A binder for this EF-hand domain-containing protein from Lophotrochozoa faces a problem of mixed chemistry. The site is rich in methionine, phenylalanine and aliphatic side chains, but it also presents acidic residues and loop backbone. A partner must cover the greasy surface without stripping those polar groups of water and offering nothing in return.

Target sequence: MTRQQVEELREAFELFDKDGDGSITSEELLTVMTSLRQQATEAEIKDMIQQVDIDGKGQVSFEDFVELMMCLRTQQSVNDEMRSAFQIFDQDGDGFIDAMDIGRTMADLGEKLTAGDVEQMIHEADADGDGKINFEQFIRMMYAK

Starting minibinder, 67 residues: PEEFFENLSEEEAEELLDRLLASGDLSDEEIRELARIFAFQFRRGRLRPRVFWRLIVRIAIYRARRQ

Backbone model:
């Protein structure tokens, strides 16, 4: 992170460090992180805060805050790459990959799959059985063993 | 030759793709040939659908980023 990025985080941290003692509560941190427009849910943010709060004191230092923000940036960067991959298939942008999207993308690569081939690919990711793959299902498939 | 590709395991296919993509010199024709080979292996039951997904997604990303 740059010095400018660290200073911006310090300014945000200081707005919530009411006592000026160099720490904020876990509740204040949750409020800060929620207001910073994160892609993560409150539950996910709470889990991340617990991982940084080594002593379980409910207090978070500026250094802990910076470390947490670095983890979120890394997670967001990985999600961005997978979102780009998803968009290669979801060319009409409806938020789903269906059989036509798969067939079209494969045809762009020079290969024409049978309907059975495409059904096997959809079935692998489509836990809901609706014939479509949303982004969460796509991510789960790509990272599963 | 094509006989070598017919005997690739799933792990060997992913390793082959790793080496080829790392070269950074794949032509459009080579990209299409890889897709054809992996699709052939998939139709023969030599690749699980999940492995085929990963191989094709990696090829598609490479092609898109080269443009």
């Amino acid at each position: 992170m740059t010095r400018q990025q660290v200073e911006e985080l310090r300014e945000a941290f200081e707005l919530f460090d009411k006592d000026g003692d160099g720490s904020i509560t876990s509740e204040e941190l949750l409020t800060v992180m929620t207001s910073l427009r994160q892609q993560a849910t409150e539950a996910e943010i709470k889990d991340m805060i617990q991982q940084v709060d080594i002593d379980g004191k409910g207090q978070v230092s500026f250094e802990d805050f910076v470390e947490l923000m670095m983890c979120l940036r890394t997670q967001q960067s990985v999600n961005d790459e997978m979102r780009s991959a998803f968009q290669i298939f979801d060319q009409d942008g409806d938020g789903f990959i269906d059989a036509m999207d798969i067939g079209r993308t494969m045809a762009d690569l020079g290969e024409k799959l049978t309907a059975g081939d495409v059904e096997q690919m959809i079935h692998e990711a489509d836990a809901d059985g609706d014939g479509k793959i949303n982004f969460e299902q796509f991510i789960r498939m790509m990272y599963a063993k | 030759p094509e006989e070598f590709f017919e005997n690739l395991s799933e792990e060997e296919a992913e390793e082959l793709l790793d080496r080829l993509l790392a070269s950074g010199d794949l032509s459009d024709e080579e990209i299409r040939e890889l897709a054809r080979i992996f699709a052939f292996q998939f139709r023969r039951g030599r690749l699980r659908p999940r492995v085929f997904w990963r191989l094709i997604v990696r090829i598609a990303i490479y092609r898109a980023r080269r443009q």

All structures and outcomes here were computed, with effects judged by comparing the scores of modelled interfaces, and none was measured.

The starting design met the target through its third and fourth helices. On helix 4, binder W53 lay among target F89, I102, M121, I133, F138 and M141, while binder R50 and R65 formed salt bridges with target E124 and E81. Helix 3 ran along the target loop around E111. This design was the first baseline, and each candidate was compared with the baseline of the moment. Mutations always refer to the binder.

The first candidate, I31L/R32T, left predicted binding essentially unchanged. On helix 3, binder I31 had only grazed target L109, and leucine made no lasting contact. Threonine at 32 kept the arginine's contact with target G110 and added a hydrogen bond to the backbone of L109. That bond brought no evident net gain, and the baseline stayed.

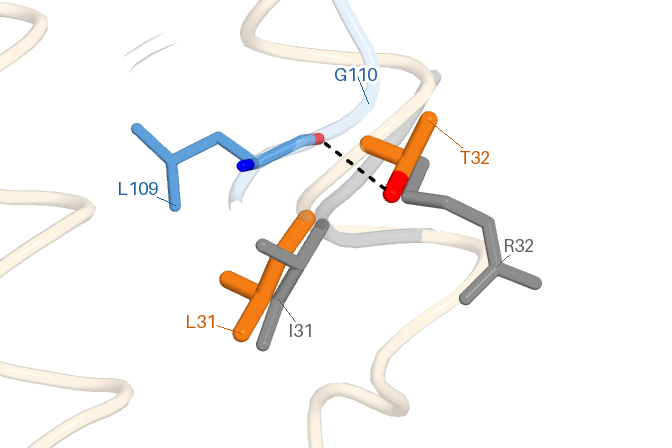
R32T and I31L beside target L109 and G110, with old side chains in gray, new ones in orange and target residues in blue. Throughout, dashed lines are the polar contacts of just the one model drawn; a bond that most other predictions lack is treated as absent in the text.

I31L/A35M scored about level with the baseline and was set aside. Leucine at 31 again stayed off the target, whereas methionine reached target M106 and L109 from a helix 3 position where alanine had made only glancing contact. Nonpolar contacts also grew along helix 4, but binder R50 lost its hydrogen bond to the backbone of target K145, so gains and losses may have cancelled.

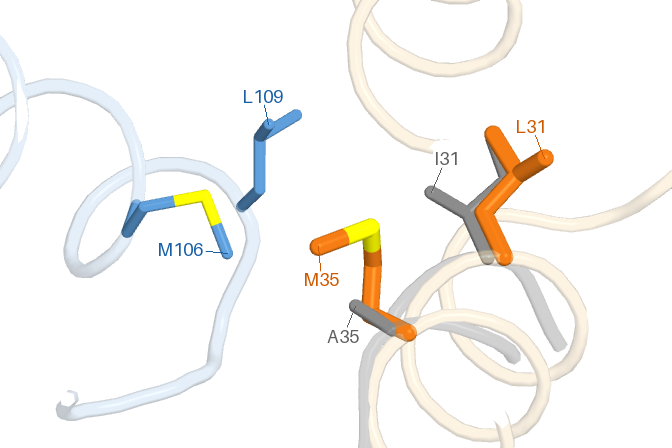
A35M and I31L with target M106 and L109.

With R50F/R54Q, both on helix 4, predicted binding again held steady. Phenylalanine lay against target E124, A144 and K145 but could not reproduce the arginine's salt bridge or hydrogen bond. Glutamine at 54 extended hydrogen bonding from the backbone of target A144 to that of M141 and M142, a natural role for an amide near a helix end. Neither mutation was adopted from this candidate.

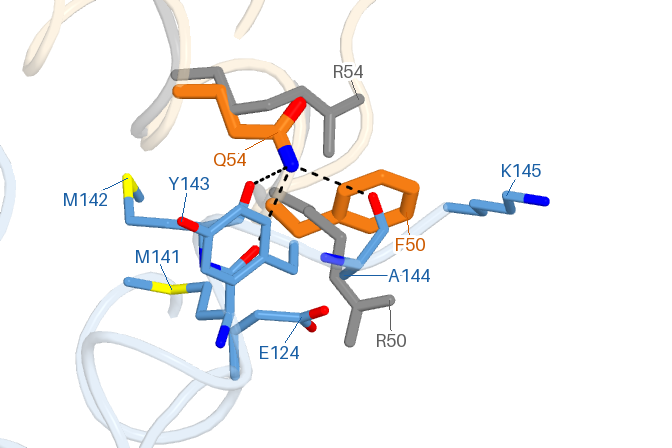
R50F and R54Q near target E124 and the stretch from M141 to K145.

F42W/R50Y was neither a better nor a poorer predicted binder, and the starting design remained the baseline. On helix 3, tryptophan preserved the phenylalanine's contacts with target D117, Q120 and M121 and added a hydrogen bond to E124. Tyrosine at 50 gave up the salt bridge to that glutamate and rested against E124, M141 and A144. The salt bridge thus seemed replaceable, at least alongside a compensating mutation.

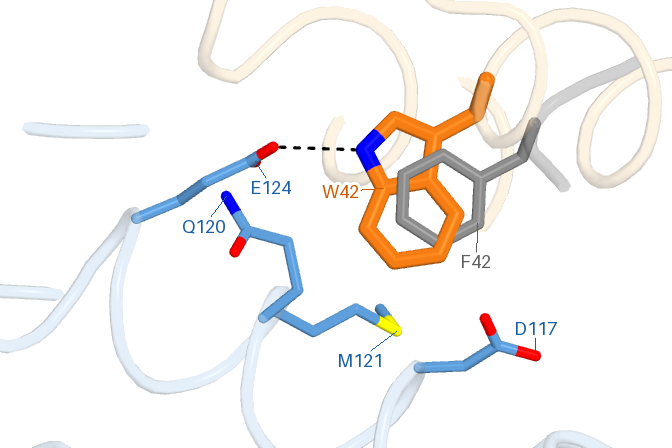
F42W with target D117, Q120, M121 and E124.

A39L/R54Q improved predicted binding. On helix 3, alanine had reached only target E111, while leucine also met L113, giving that nonpolar loop residue a matching partner. Glutamine at 54 again bonded to the backbone of target M141, M142 and A144. Binder R43 traded its salt bridge with target E111 for a hydrogen bond to the backbone of K112. Because R54Q had appeared in a neutral pair, the leucine was a plausible source of the gain, though it was never tested alone. Both mutations entered the baseline.

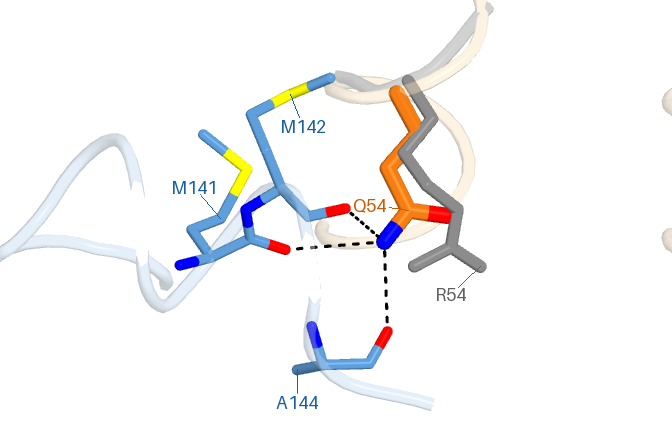
R54Q with target M141, M142 and A144.

F52W/R65A was predicted to diminish binding and was dropped. Both positions lie on helix 4. Tryptophan added target L113 to the phenylalanine's contact with M121, but alanine at 65 abolished the salt bridge to target E81. The lost charge pair or the bulkier ring could have been responsible.

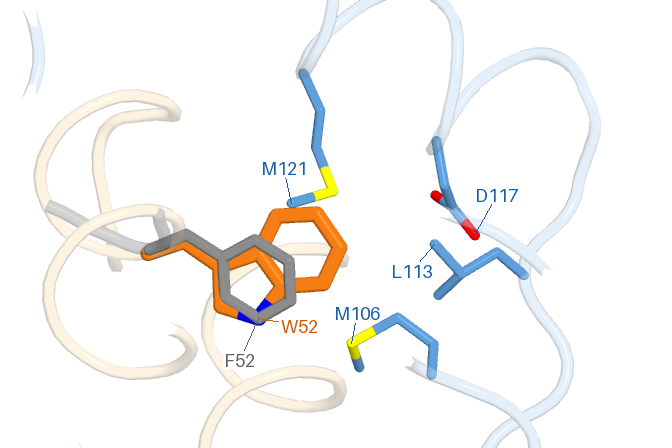
F52W among target M106, L113, D117 and M121.

A35L/P49S made no clear difference to predicted binding and was not kept. Leucine at 35 settled against target L109 and E111, and serine on helix 4 retained the proline's contact with E124. Meanwhile binder R43 lost its bond to the backbone of target K112. As with methionine earlier, a larger side chain at 35 added contact without an overall benefit.

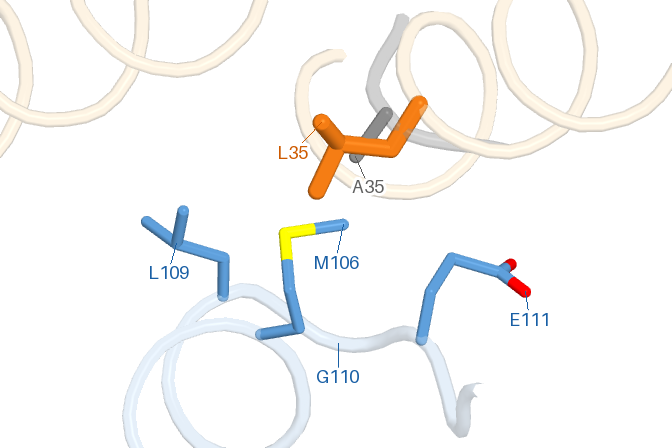
A35L beside target M106, L109, G110 and E111.

For F42S/W53M, predicted binding fell sharply, and the baseline stood. Serine at 42 no longer reached target D117 or Q120. Methionine at 53 still touched target F89, I102, M121 and M141, but lost E124, I133, F138 and the hydrogen bond to the M121 backbone. A thin, flexible chain probably could not fill the pocket as the indole had, and it lacked the ring's NH donor, although the serine may have shared the blame.

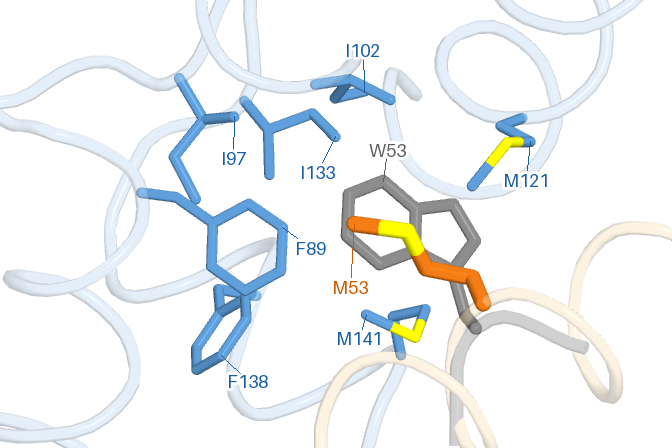
W53M among target F89, I97, I102, M121, I133, F138 and M141.

R32Y/Q54V scored much like the baseline and did not replace it. Tyrosine at 32 shifted contact from target G110 to L109. Valine at 54 stayed against target M142 but could make none of the glutamine's hydrogen bonds, suggesting that those bonds were not essential.

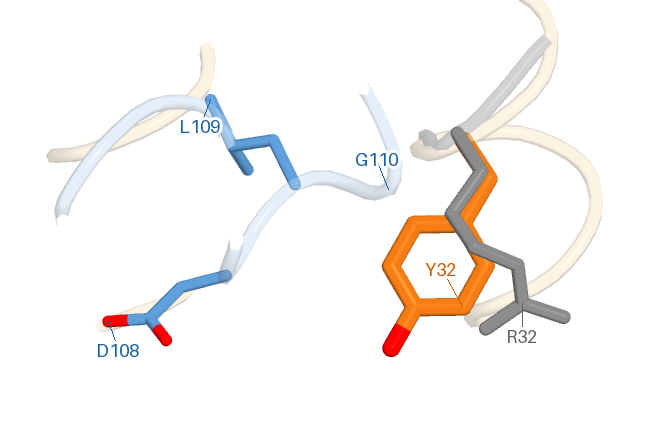
R32Y near target D108, L109 and G110.

F52K/R63I was far inferior by the score and was discarded. In the baseline, binder F52 rested on target M121, and binder R63, on helix 4, donated a hydrogen bond to the backbone of D108. The candidate could not be placed reliably on the target, so its contacts offered no explanation. On chemical grounds, a lysine charge would be poorly suited to a nonpolar spot, and isoleucine has no side-chain donor.

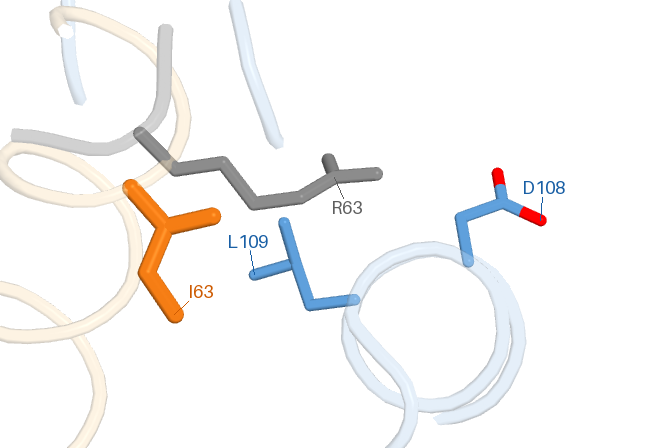
R63I with target D108 and L109.

P49D/Q54F reduced predicted binding and was not retained. Aspartate at 49 gained a hydrogen bond to target Q120 but placed its negative charge close to E124. Phenylalanine at 54 touched target M142 without bonding to the backbone. Since serine at 49 and valine at 54 had been tolerated, charge repulsion was a reasonable suspect, though the large ring could also have contributed.

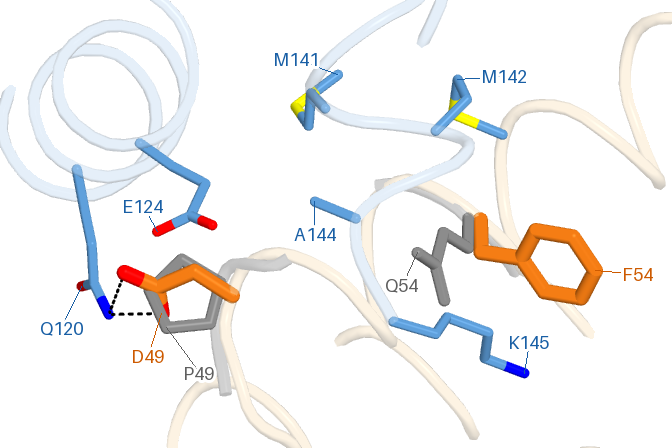
P49D and Q54F with target Q120, E124, M141, M142, A144 and K145.

R43Y/R63Y was a much poorer predicted binder, leaving the baseline in place. Binder R43 had formed a salt bridge with target D117 and bonded to the backbone of K112, whereas tyrosine kept only an uncharged hydrogen bond and contact with D117. Tyrosine at 63 leaned on target L109 and lost the bond to D108. Removing both positive charges probably weakened the match to this acidic surface.

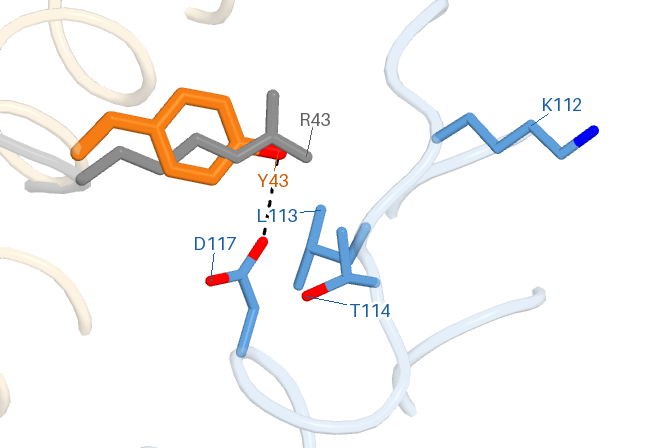
R43Y beside target K112, L113, T114 and D117.

Q54R/A60L left predicted binding about where it was, and the pair was passed over. The restored arginine made the same backbone bonds as glutamine. On helix 4, leucine at 60 extended beyond the alanine's contact with target I88 to F89, T105 and L109, while binder A64 slipped away from I88. The contacts did not make clear why the added coverage brought no gain.

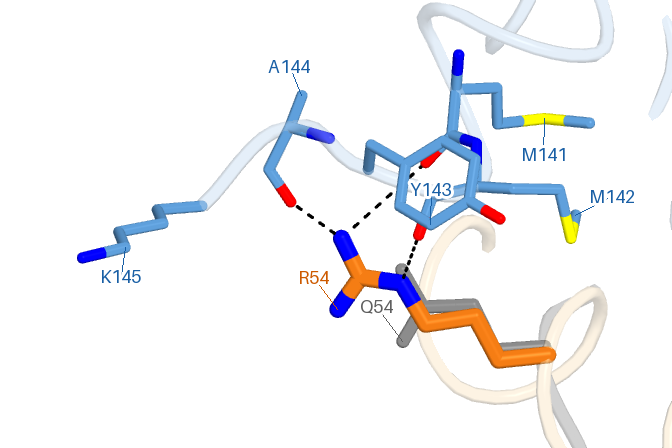
Q54R next to target M141, M142, Y143, A144 and K145.

With Q54R/V57I, predicted binding declined, and the baseline was retained. Arginine at 54 bonded to the backbone of target M141 and A144 but not M142. Isoleucine at 57, on helix 4, met the same target F89, F138 and M142 as valine. Its extra carbon may have crowded an already filled space, but the contacts alone did not establish the cause.

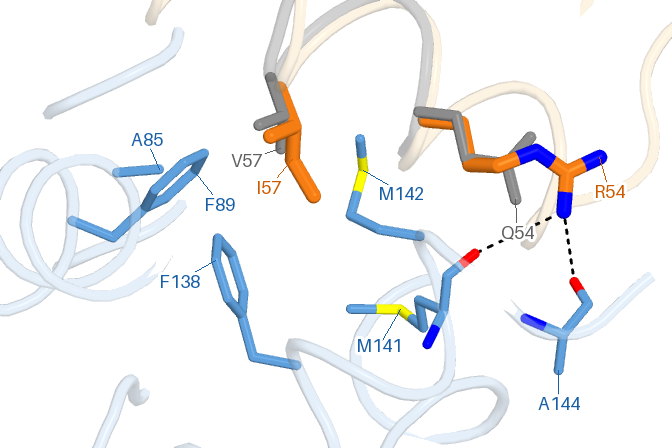
V57I and Q54R with target A85, F89, F138, M141, M142 and A144.

F42L/I61A had no appreciable effect on predicted binding and was not carried forward. Leucine at 42 only brushed target Q120, and alanine at 61, on helix 4, lost target A85 and scarcely reached I88. The bond from binder R63 to target D108 also disappeared. These peripheral contacts appeared to be individually modest, although a new bond from binder R48 to the backbone of target K145 may have compensated.

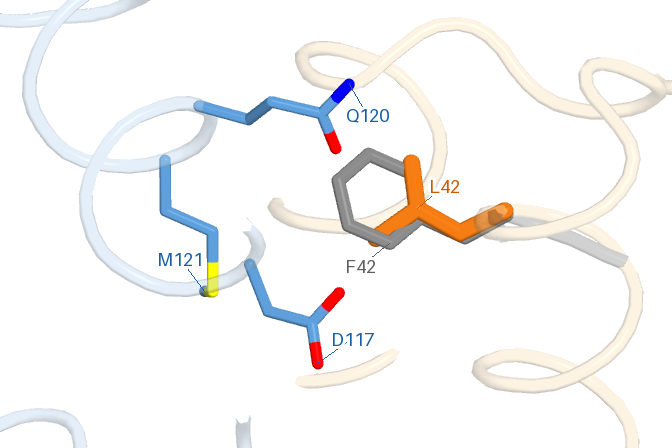
F42L with target D117, Q120 and M121.

A60L/A64K was predicted to boost binding. Leucine at 60 again covered target I88, F89, T105 and L109. One helical turn along, lysine preserved the alanine's contact with I88 and added a hydrogen bond to target S84. Lysine suits such a boundary, with a hydrocarbon stem for the nonpolar side and an amino group for the polar side. A60L had been neutral alongside Q54R, so the gain may have come from the lysine or from the combination. This candidate became the baseline.

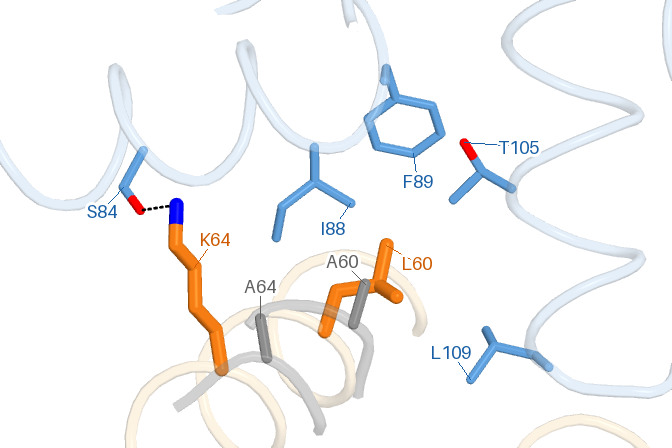
A60L and A64K against target S84, I88, F89, T105 and L109.

R50Q/L60K proved inferior by the score and was not adopted. Glutamine at 50 exchanged the salt bridge with target E124 and the bond to K145 for backbone bonds to M141 and A144. Lysine at 60 retained target I88, T105 and L109 but lost F89. Given that uncharged residues at 50 had been tolerated, a charge in the hydrophobic patch was the likelier cost.

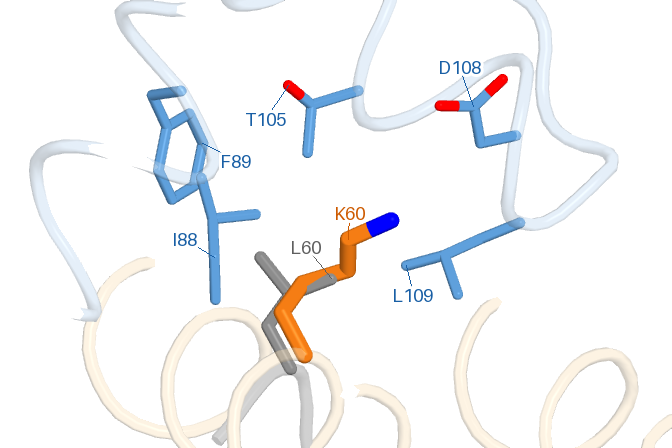
L60K among target I88, F89, T105, D108 and L109.

Predicted binding was unchanged by F5M/F40Y, and so was the baseline. Neither position 5 on helix 1 nor position 40 on helix 3 held a persistent contact with the target before or after mutation, consistent with the flat result.

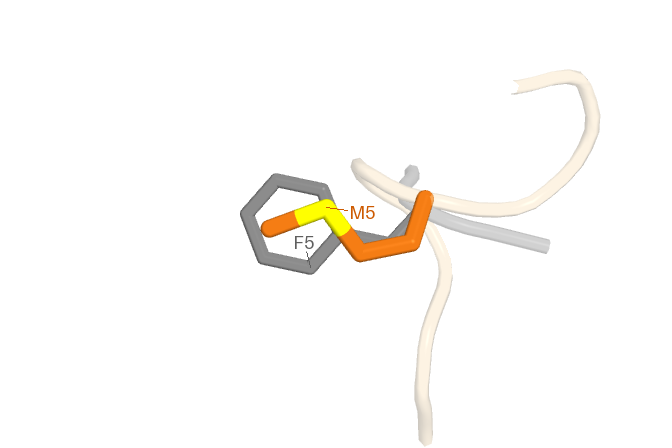
F5M, with no target residue near enough to be drawn.

R43Q/W53M lowered predicted binding and was dropped. Glutamine at 43 hydrogen bonded to target D117 but lost the salt bridge and the bond to K112. Methionine at 53 touched only target F89, M121 and M141, giving up I102, I133 and F138 among others, along with the backbone hydrogen bond. Both candidates carrying W53M scored lower, which pointed to the value of tryptophan without isolating it.

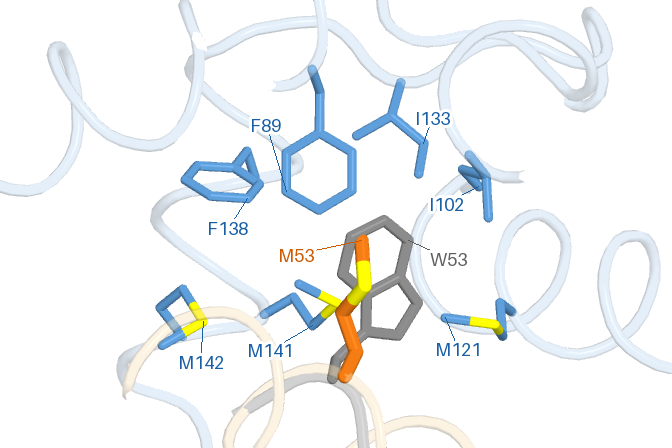
W53M among target F89, I102, M121, I133, F138, M141 and M142.

The best design overall was therefore A39L/R54Q/A60L/A64K, a better predicted binder than the start, with a confidently modelled interface.

Final sequence: PEEFFENLSEEEAEELLDRLLASGDLSDEEIRELARIFLFQFRRGRLRPRVFWQLIVRILIYRKRRQ

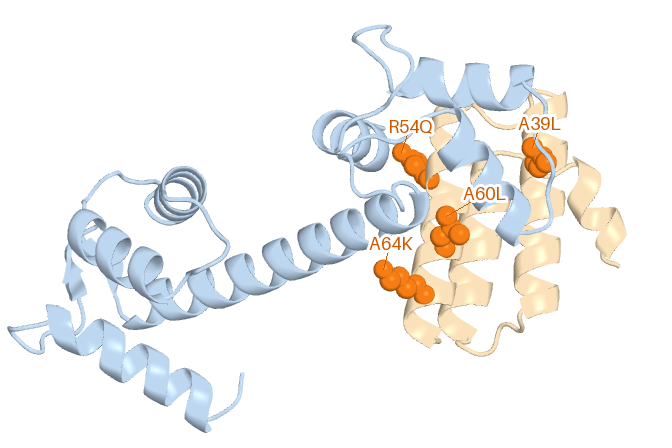
The whole final complex, with the target in pale blue, the binder in pale orange and side chains that differ from the start as orange spheres.

For this target, the predictions favored a nonpolar face on helix 4, centred on tryptophan at 53 in the pocket lined by target F89, I102, M121, I133, F138 and M141. Around it they favored phenylalanine at 52, isoleucine at 56, a compact valine at 57 and leucine at 60, with leucine at 39 reaching target L113 from helix 3. At the rim they favored positive side chains: binder R43 by target D117, R63 by D108, R65 by E81 and K64 by S84. Binder positions 32, 35, 42, 50 and 54 allowed more variety.

Because mutations came in pairs, the cautions remain inferences. The predictions argued against shrinking the tryptophan, putting charge at 52 or 60, enlarging 57, placing an acid near target E124, or stripping the arginines at 43, 63 and 65. Additional contacts often left predicted binding unchanged, and the favored design combined fuller hydrophobic coverage with an intact, positively charged rim.